# Reading a nanobody interface with a YcgL domain

The starting design is a 112-residue nanobody set against a helix and the neighboring loops and strand of a YcgL domain-containing protein from Larkinella. All structures and outcomes here are computed predictions, with nothing measured.

Target sequence: MITHIYQSSIHENWYLVLPVQKEDDFSDVPAEVFTEFGEPLKMESPDSGPGSLGIDLFQVRSDFDTQSYHVAKVVAPAAP

Starting nanobody: EVQLVESGGGLVQAGGSLRLSCVASGILSNGKVMAWYRQPPGNERDWVATIFRNRIAYADSVKGRFTVSRDNAKNTLYLQMNSLEPEDTATYYCWDPRNEIWGQGTLVTVSS

The predicted pose of the binder on its target:
């Protein structure tokens, strides 16, 4: 799955994921998202794709079916 | 030094209008997210509106009555408030989320 990934200017572990055809096109993202997200900062995808950032690809695909964006708030895994 | 300065508040009768200004010391651009909040007396700050590029979102309580605009050449964000109600009485703040900077606020009092 090819996507565009933007890092939150406020929260370093928050990502906005857009479909490939929506590069730098935030028209489908409700403006209130940016109140807490801040400016979306374009980032290069890791070689392994968004999953290497801890982004849940199932949620990305599910959100793309109903809306043209996904906001991921990645957290560290629980300690063993 | 980044600063935000609100102005334009005052006493107005219900049904009236006011236009608030927020002058930023930094450069405003379409890529910058800015917001308006308000704090009614004795209450917490409530979100009013957010602007990013040509996209604006409003809280339901103000939709249709308030309009946000900005003038990047003047580094100024505006809040046009129409059909004011006593419940709109609050100190109004502009907010720069990236720099985490609030202005000092401007008081709006709406009398019945």
């Amino acid at each position: 799955m090819i996507t565009h990934i933007y890092q939150s200017s406020i929260h370093e572990n928050w990502y906005l994921v857009l479909p490939v055809q929506k590069e730098d096109d935030f028209s489908d993202v409700p403006a209130e998202v940016f109140t807490e997200f801040g400016e979306p900062l374009k980032m290069e995808s890791p070689d392994s794709g968004p999953g290497s950032l801890g982004i849940d690809l199932f949620q990305v695909r599910s959100d793309f079916d109903t809306q043209s964006y996904h906001v991921a708030k990645v957290v560290a895994p629980a300690a063993p | 030094e980044v600063q935000l300065v609100e102005s334009g508040g005052g006493l107005v009768q219900a049904g009236g209008s006011l236009r608030l200004s927020c002058v930023a010391s930094g450069i405003l651009s379409n890529g910058k997210v800015m917001a308006w909040y308000r704090q009614p007396p004795g209450n917490e700050r409530d979100w009013v509106a957010t602007i990013f590029r040509n996209r604006i979102a409003y809280a339901d309580s103000v939709k249709g009555r308030f309009t946000v605009s900005r003038d990047n050449a003047k580094n100024t964000l505006y809040l046009q408030m129409n059909s004011l109600e006593p419940e709109d009485t609050a100190t109004y703040y502009c907010w720069d989320p990236r720099n985490e900077i609030w202005g000092q606020g401007t008081l709006v009092t709406v009398s019945s």

Numbering runs sequentially along each chain, without an antibody scheme. Binder Y37, W47, T50 and A57 meet the target helix at A31, E32 and T35. In CDR2, F52 lies against target F26, F34 and P40, while R53 and R55 hydrogen-bond to the backbone of the D24–S27 loop. CDR1 reaches target E39 through K32 and V33, and CDR3 reaches S9, I10 and E39.

Each variant is built on and compared with the incumbent, the best design so far. Mutated positions always belong to the binder.

## CDR3 and the edge of CDR1

Q: R98 in CDR3 rests against target S9 and E39. What does R to W at position 98 do?

A: The mutation is predicted to be deleterious, and the variant has no reliable modelled pose. A rigid, neutral indole probably suits the acidic E39 less well than a flexible, positive arginine.

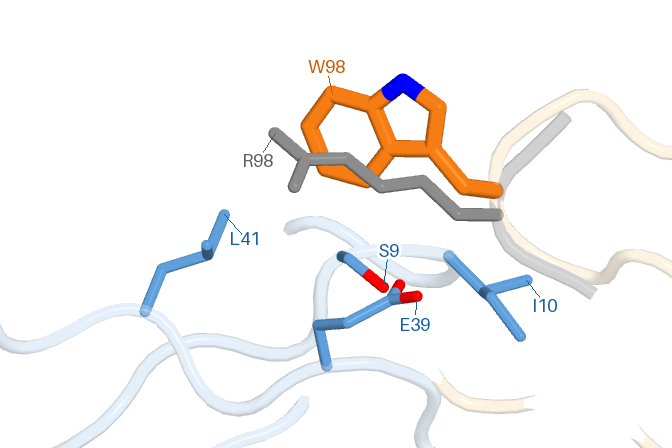
R to W at position 98 near target S9, I10, E39 and L41, with the old side chain gray, the new one orange and target residues blue. In every panel, a dashed line is a polar contact in that particular model; a bond that most other predictions lack is treated as absent in the text.

Q: E100 in CDR3 only grazes target I10. What about E to K at position 100?

A: This is predicted to be beneficial, and the variant becomes the incumbent. K100 settles against I10, while binder W47 gains a hydrogen bond to target T35 and R98 trades S9 for L41 and a salt bridge with E39. Lysine's long hydrocarbon stem may suit I10, and its charge may suit this acidic target.

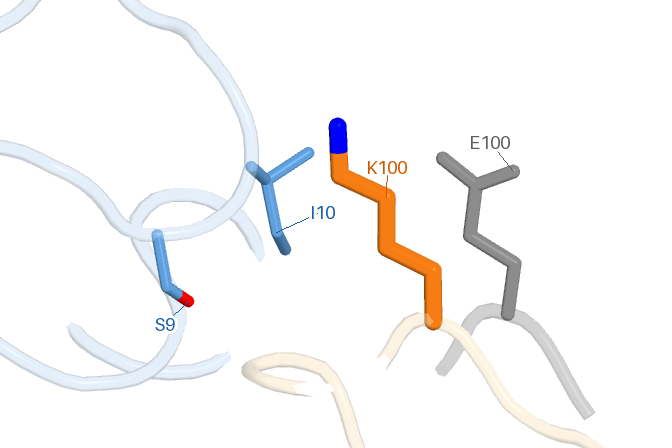
E to K at position 100, with target S9 and I10.

Q: G31 in CDR1 brushes target E39. How does G to H at position 31 fare?

A: It is predicted to be neutral. Histidine also only brushes E39, so the added ring seems to find little to engage.

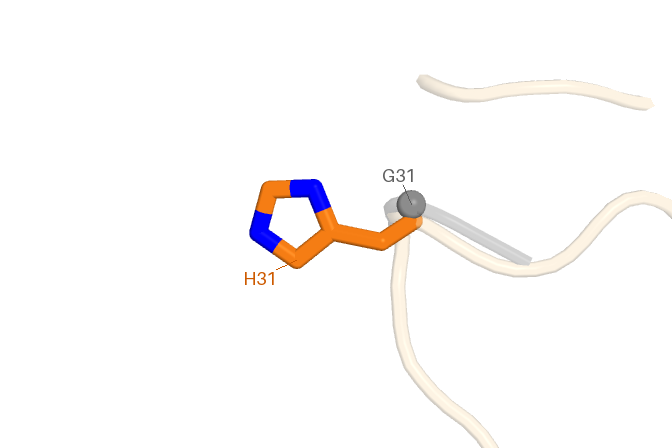
G to H at position 31, with no target residue close enough to draw.

Q: N30 in CDR1 has no persistent target contact. Does N to D at position 30 matter?

A: The change is predicted to be neutral. Aspartate stays clear too, presumably too distant for its charge to count.

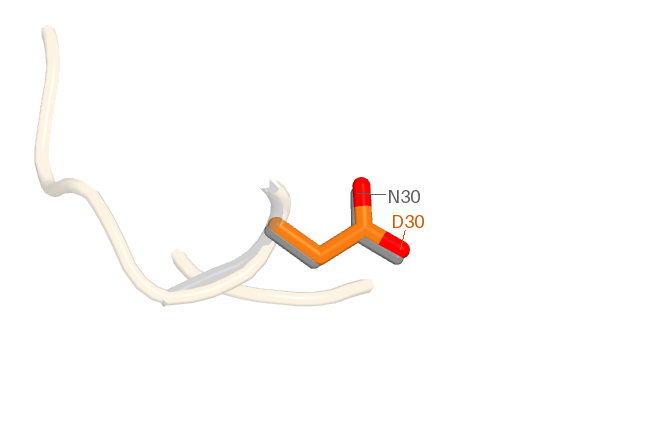
N to D at position 30, with no target residue close enough to draw.

## Around the target helix and E39

Q: A57 in CDR2 sits against target A31 and E32. What follows from A to Y at position 57?

A: This is predicted to be strongly deleterious, and no dependable pose emerges. The space against the helix is probably too tight for an aromatic ring.

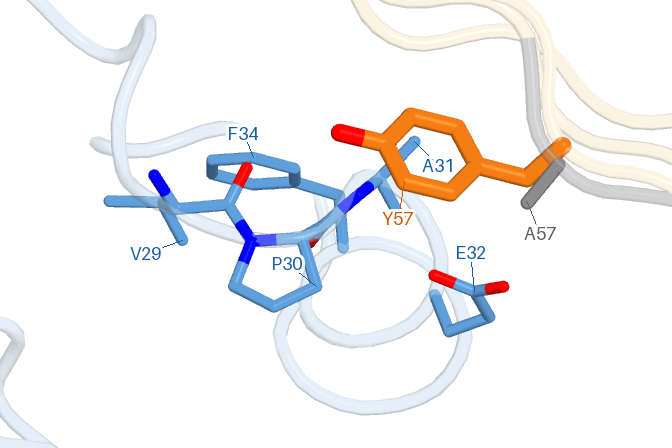
A to Y at position 57, laid onto the earlier design's pose, with target V29, P30, A31, E32 and F34.

Q: Starting from those same helix contacts, what about A to G at position 57?

A: Glycine is predicted to be neutral, so alanine stays. G57 retains only a faint touch on A31, and nearby contacts reshuffle. Being small appears to matter more here than the methyl group's contacts.

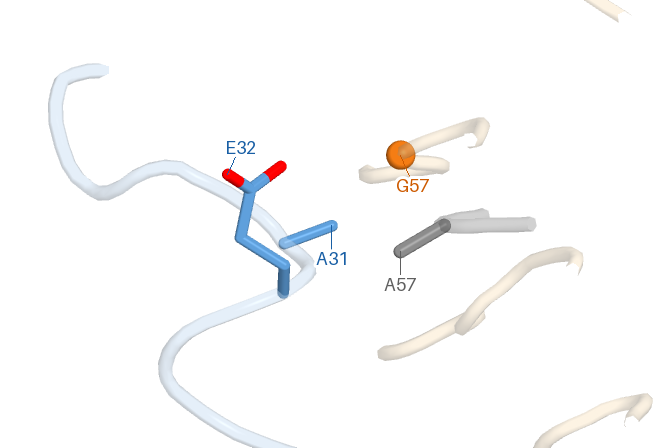
A to G at position 57, with target A31 and E32.

Q: R98 now lies against target L41 and forms a salt bridge with E39. How does R to P at position 98 compare?

A: The mutation is predicted to be deleterious. Proline touches S9 and E39 but cannot form a salt bridge, and binder P97 loses its contacts with target S9 and G38. Lost charge and a more constrained loop may both contribute.

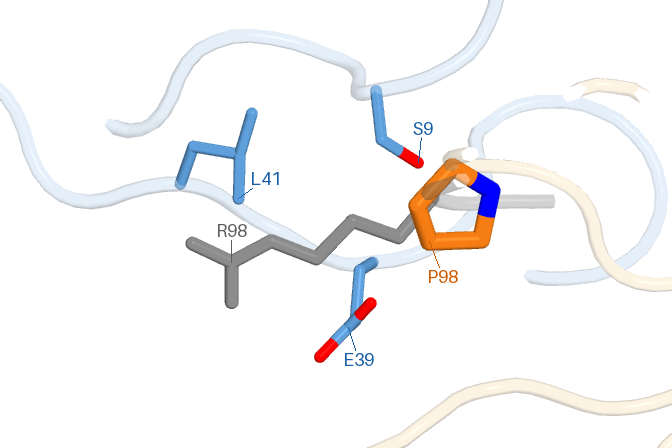
R to P at position 98, with target S9, E39 and L41.

Q: With G31 still skimming target E39, what does G to D at position 31 do?

A: It is predicted to be neutral, and aspartate remains peripheral. Binder R98 loses its salt bridge with E39 while R53 gains one with target D24, changes that may offset each other.

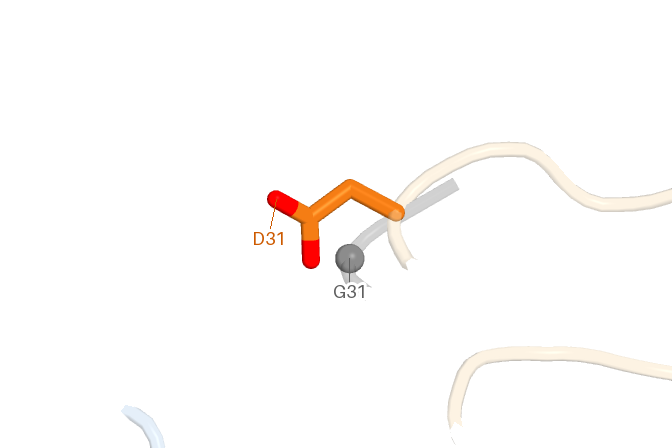
G to D at position 31, with no target residue close enough to draw.

Q: T50 in CDR2 contacts target F34 and T35, hydrogen-bonding to the latter. What about T to R at position 50?

A: Arginine is predicted to be strongly deleterious, leaving the complex without a trustworthy pose. A long, charged chain probably cannot fit where the compact threonine meets the helix.

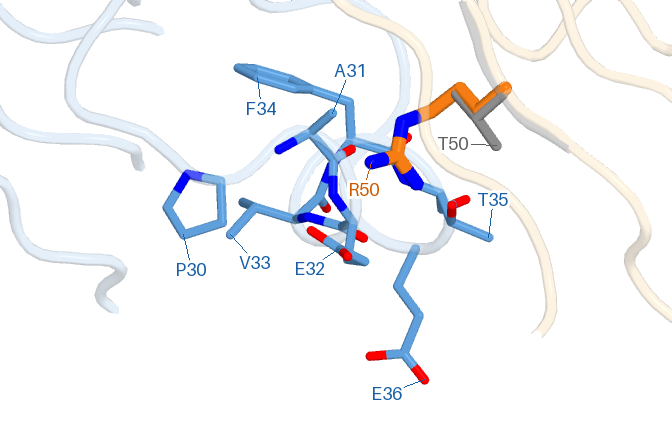
T to R at position 50, laid onto the earlier design's pose, with target P30 through E36.

Q: R98 pairs with target E39 and touches L41. What happens with R to H at position 98?

A: This is predicted to be deleterious. Histidine meets S9 and E39, without the salt bridge or the L41 contact. Like tryptophan and proline, it lacks arginine's reach and dependable positive charge, a plausible shared explanation.

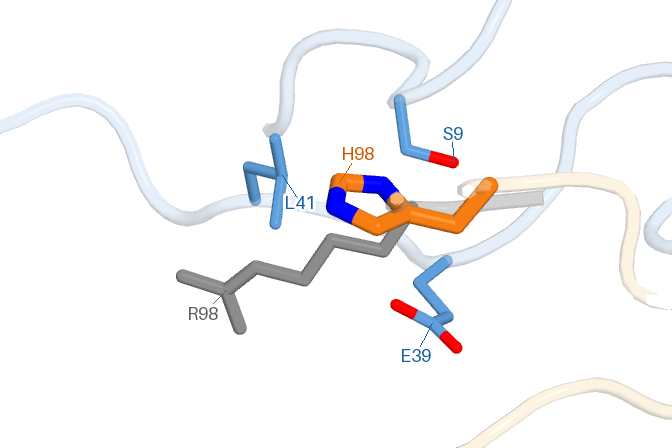
R to H at position 98, with target S9, E39 and L41.

## CDR2 and CDR3 against the target loops

Q: R55 in CDR2 rests on target S27 and hydrogen-bonds to the backbone of F26, S27 and V29. How does R to E at position 55 fare?

A: The reversal is predicted to be neutral. Glutamate loses those bonds and only grazes S27 and A31, suggesting that arginine's charge and hydrogen bonds bring little net gain.

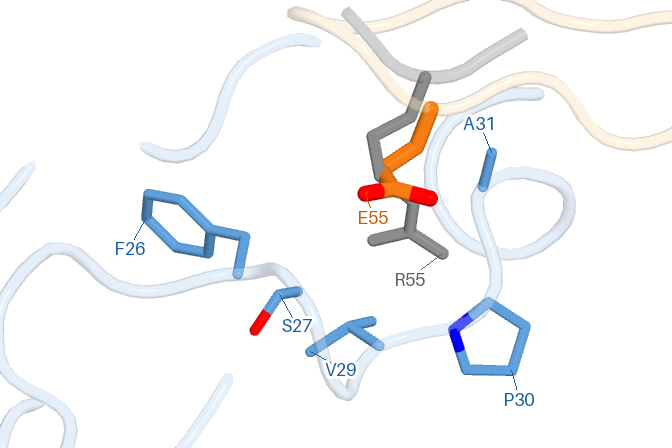
R to E at position 55, with target F26, S27, V29, P30 and A31.

Q: I56 in CDR2 has a glancing contact with target A31. What about I to V at position 56?

A: Valine is predicted to be neutral. It keeps that light touch, and although binder V33 loses contact with target F34, the missing carbon seems unimportant.

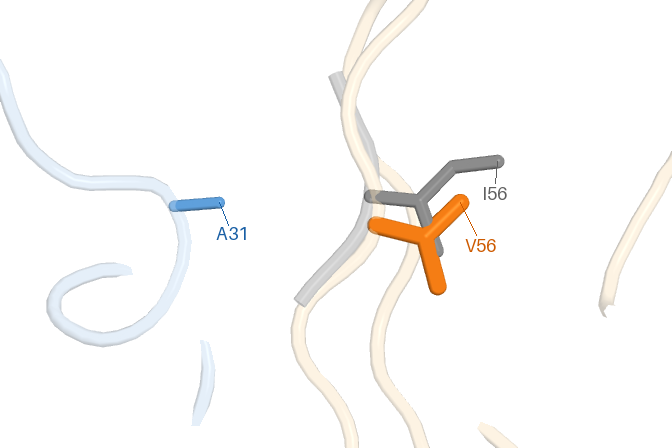
I to V at position 56, with target A31.

Q: P97 in CDR3 touches target I10 and G38 and makes a backbone hydrogen bond to S9. What does P to E at position 97 do?

A: The mutation is predicted to be deleterious. Glutamate keeps the I10 and G38 contacts and hydrogen-bonds to S9 and the E39 backbone, but brings its negative charge close to that of E39. Binder R98 also stops packing against E39 and L41. Repulsion and the loss of proline's rigidity may outweigh the hydrogen bonds.

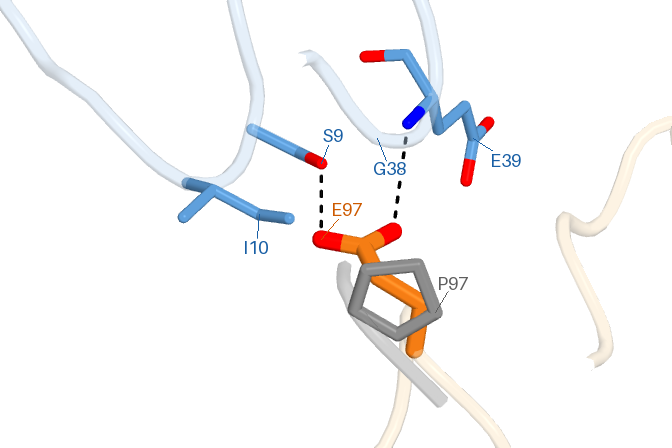
P to E at position 97, with target S9, I10, G38 and E39.

Q: R55 still contacts target S27 and the backbone of F26 and V29. What comes of R to Y at position 55?

A: Tyrosine is predicted to be strongly beneficial, and this variant, which retains K100, becomes the incumbent. Y55 lies against F26 and S27 and hydrogen-bonds to the F26 backbone. Binder R53 gains a salt bridge with target D24, while W47 lets go of T35. The ring's packing against F26 is the likeliest source of the gain.

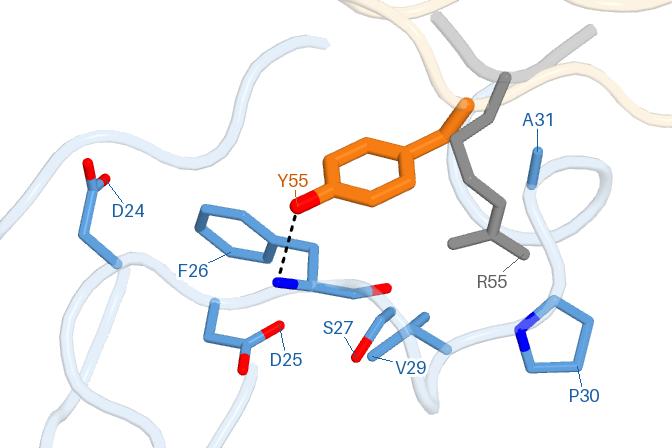
R to Y at position 55, with target D24 through S27 and V29 through A31.

Q: Y55 rests on target F26 and S27 and bonds to the F26 backbone. How does Y to N at position 55 compare?

A: Asparagine is predicted to be deleterious. It hydrogen-bonds to the F26 and V29 backbone and touches A31, but gives up the packing on F26 and S27. This supports the inference that the ring matters more than extra hydrogen bonds.

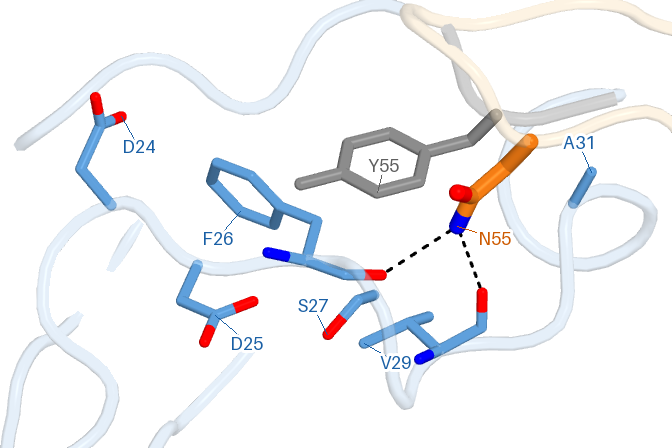
Y to N at position 55, with target D24 through S27, V29 and A31.

Q: F52 in CDR2 nestles among target F26, F34 and P40. What about F to S at position 52?

A: This is predicted to be strongly deleterious, with no convincing pose. A small, polar serine would leave that hydrophobic patch largely uncovered, probably removing a central anchor.

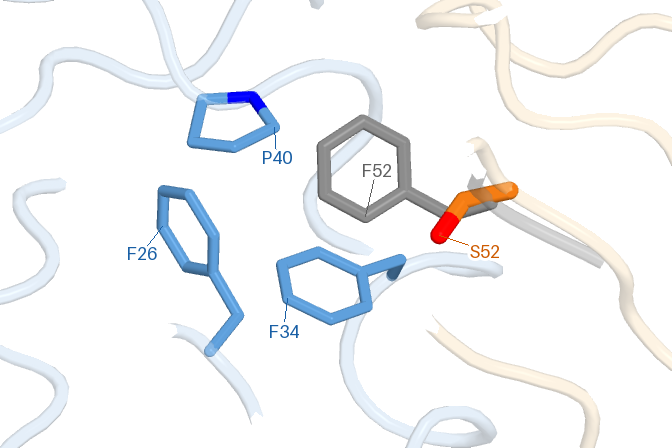
F to S at position 52, laid onto the earlier design's pose, with target F26, F34 and P40.

## The CDR3 and CDR1 rim

Q: W95 in CDR3 makes no lasting target contact. What does W to N at position 95 do?

A: It is predicted to be neutral. Asparagine also stays off the target, which probably explains the tolerance. Binder R98 regains the E39 salt bridge, absent in this incumbent, without evident benefit.

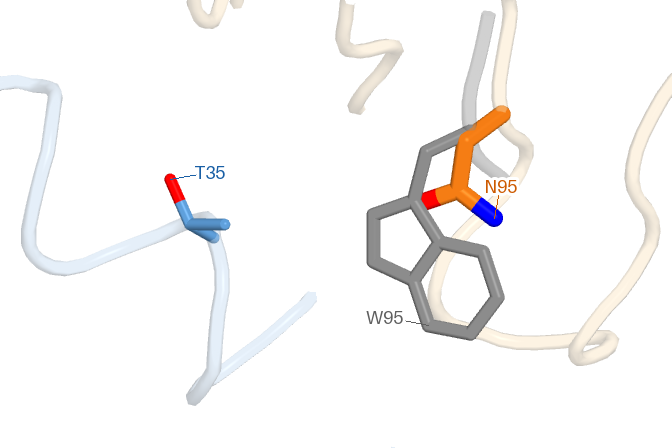
W to N at position 95, with target T35.

Q: P97 now only skims target I10 and T35. How does P to A at position 97 fare?

A: Alanine is predicted to be deleterious. It touches G38 and makes a backbone hydrogen bond to S9, but binder V33 and Y55 lose their hydrogen bonds to target E39 and F26, amid other shifts. Local contacts do not explain the result. Since glutamate also does worse, proline may help by shaping the loop.

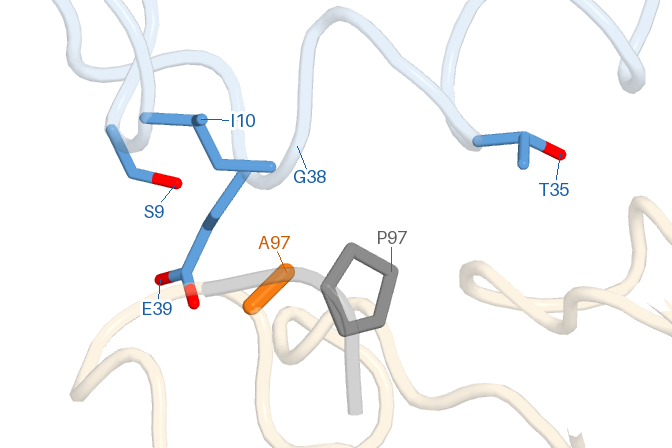
P to A at position 97, with target S9, I10, T35, G38 and E39.

Q: G31 remains at the fringe of target E39. What about G to K at position 31?

A: Lysine is predicted to be neutral. It hardly reaches E39, although binder R98 forms its salt bridge there again. Like histidine and aspartate, it seems too peripheral to matter.

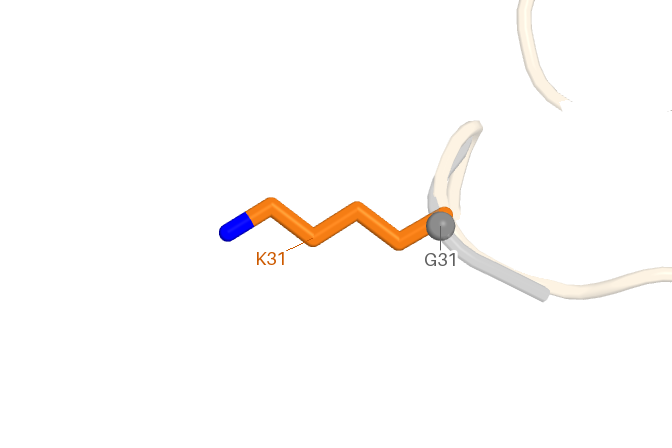
G to K at position 31, with no target residue close enough to draw.

## What this target wants

The best design carries E to K at position 100 and R to Y at position 55. It is predicted to be a large improvement on the start, with moderate confidence in the modelled interface.

Final nanobody: EVQLVESGGGLVQAGGSLRLSCVASGILSNGKVMAWYRQPPGNERDWVATIFRNYIAYADSVKGRFTVSRDNAKNTLYLQMNSLEPEDTATYYCWDPRNKIWGQGTLVTVSS

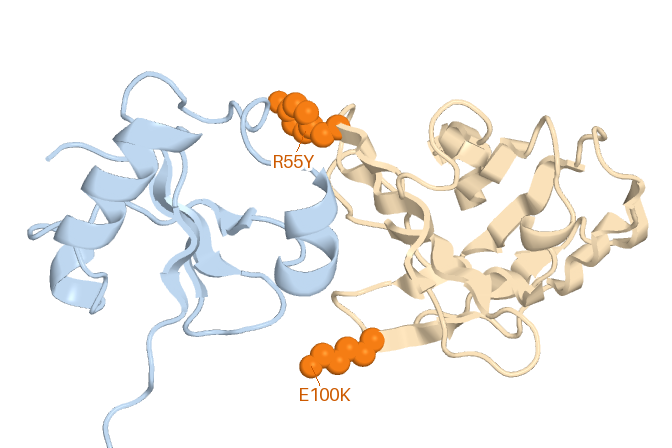
The final complex, with the target pale blue, the binder pale orange and side chains that differ from the start as orange spheres.

The predictions favor an aromatic CDR2, with F52 covering target F26, F34 and P40, and Y55 lying against F26 and S27. Against the helix they favor compact residues: threonine at binder position 50 and alanine or glycine at 57. In CDR3 they favor proline at 97, arginine at 98 near target E39, and lysine over glutamate at 100. Binder K32, V33, Y37, W47 and R53 also make contacts, but are untested, while positions 30, 31, 56 and 95 tolerate the mutations tried.

The predictions disfavor bulk at 50 or 57, small polar replacements for the aromatics at 52 and 55, and replacing P97 or R98, including with an acid at 97 beside target E39.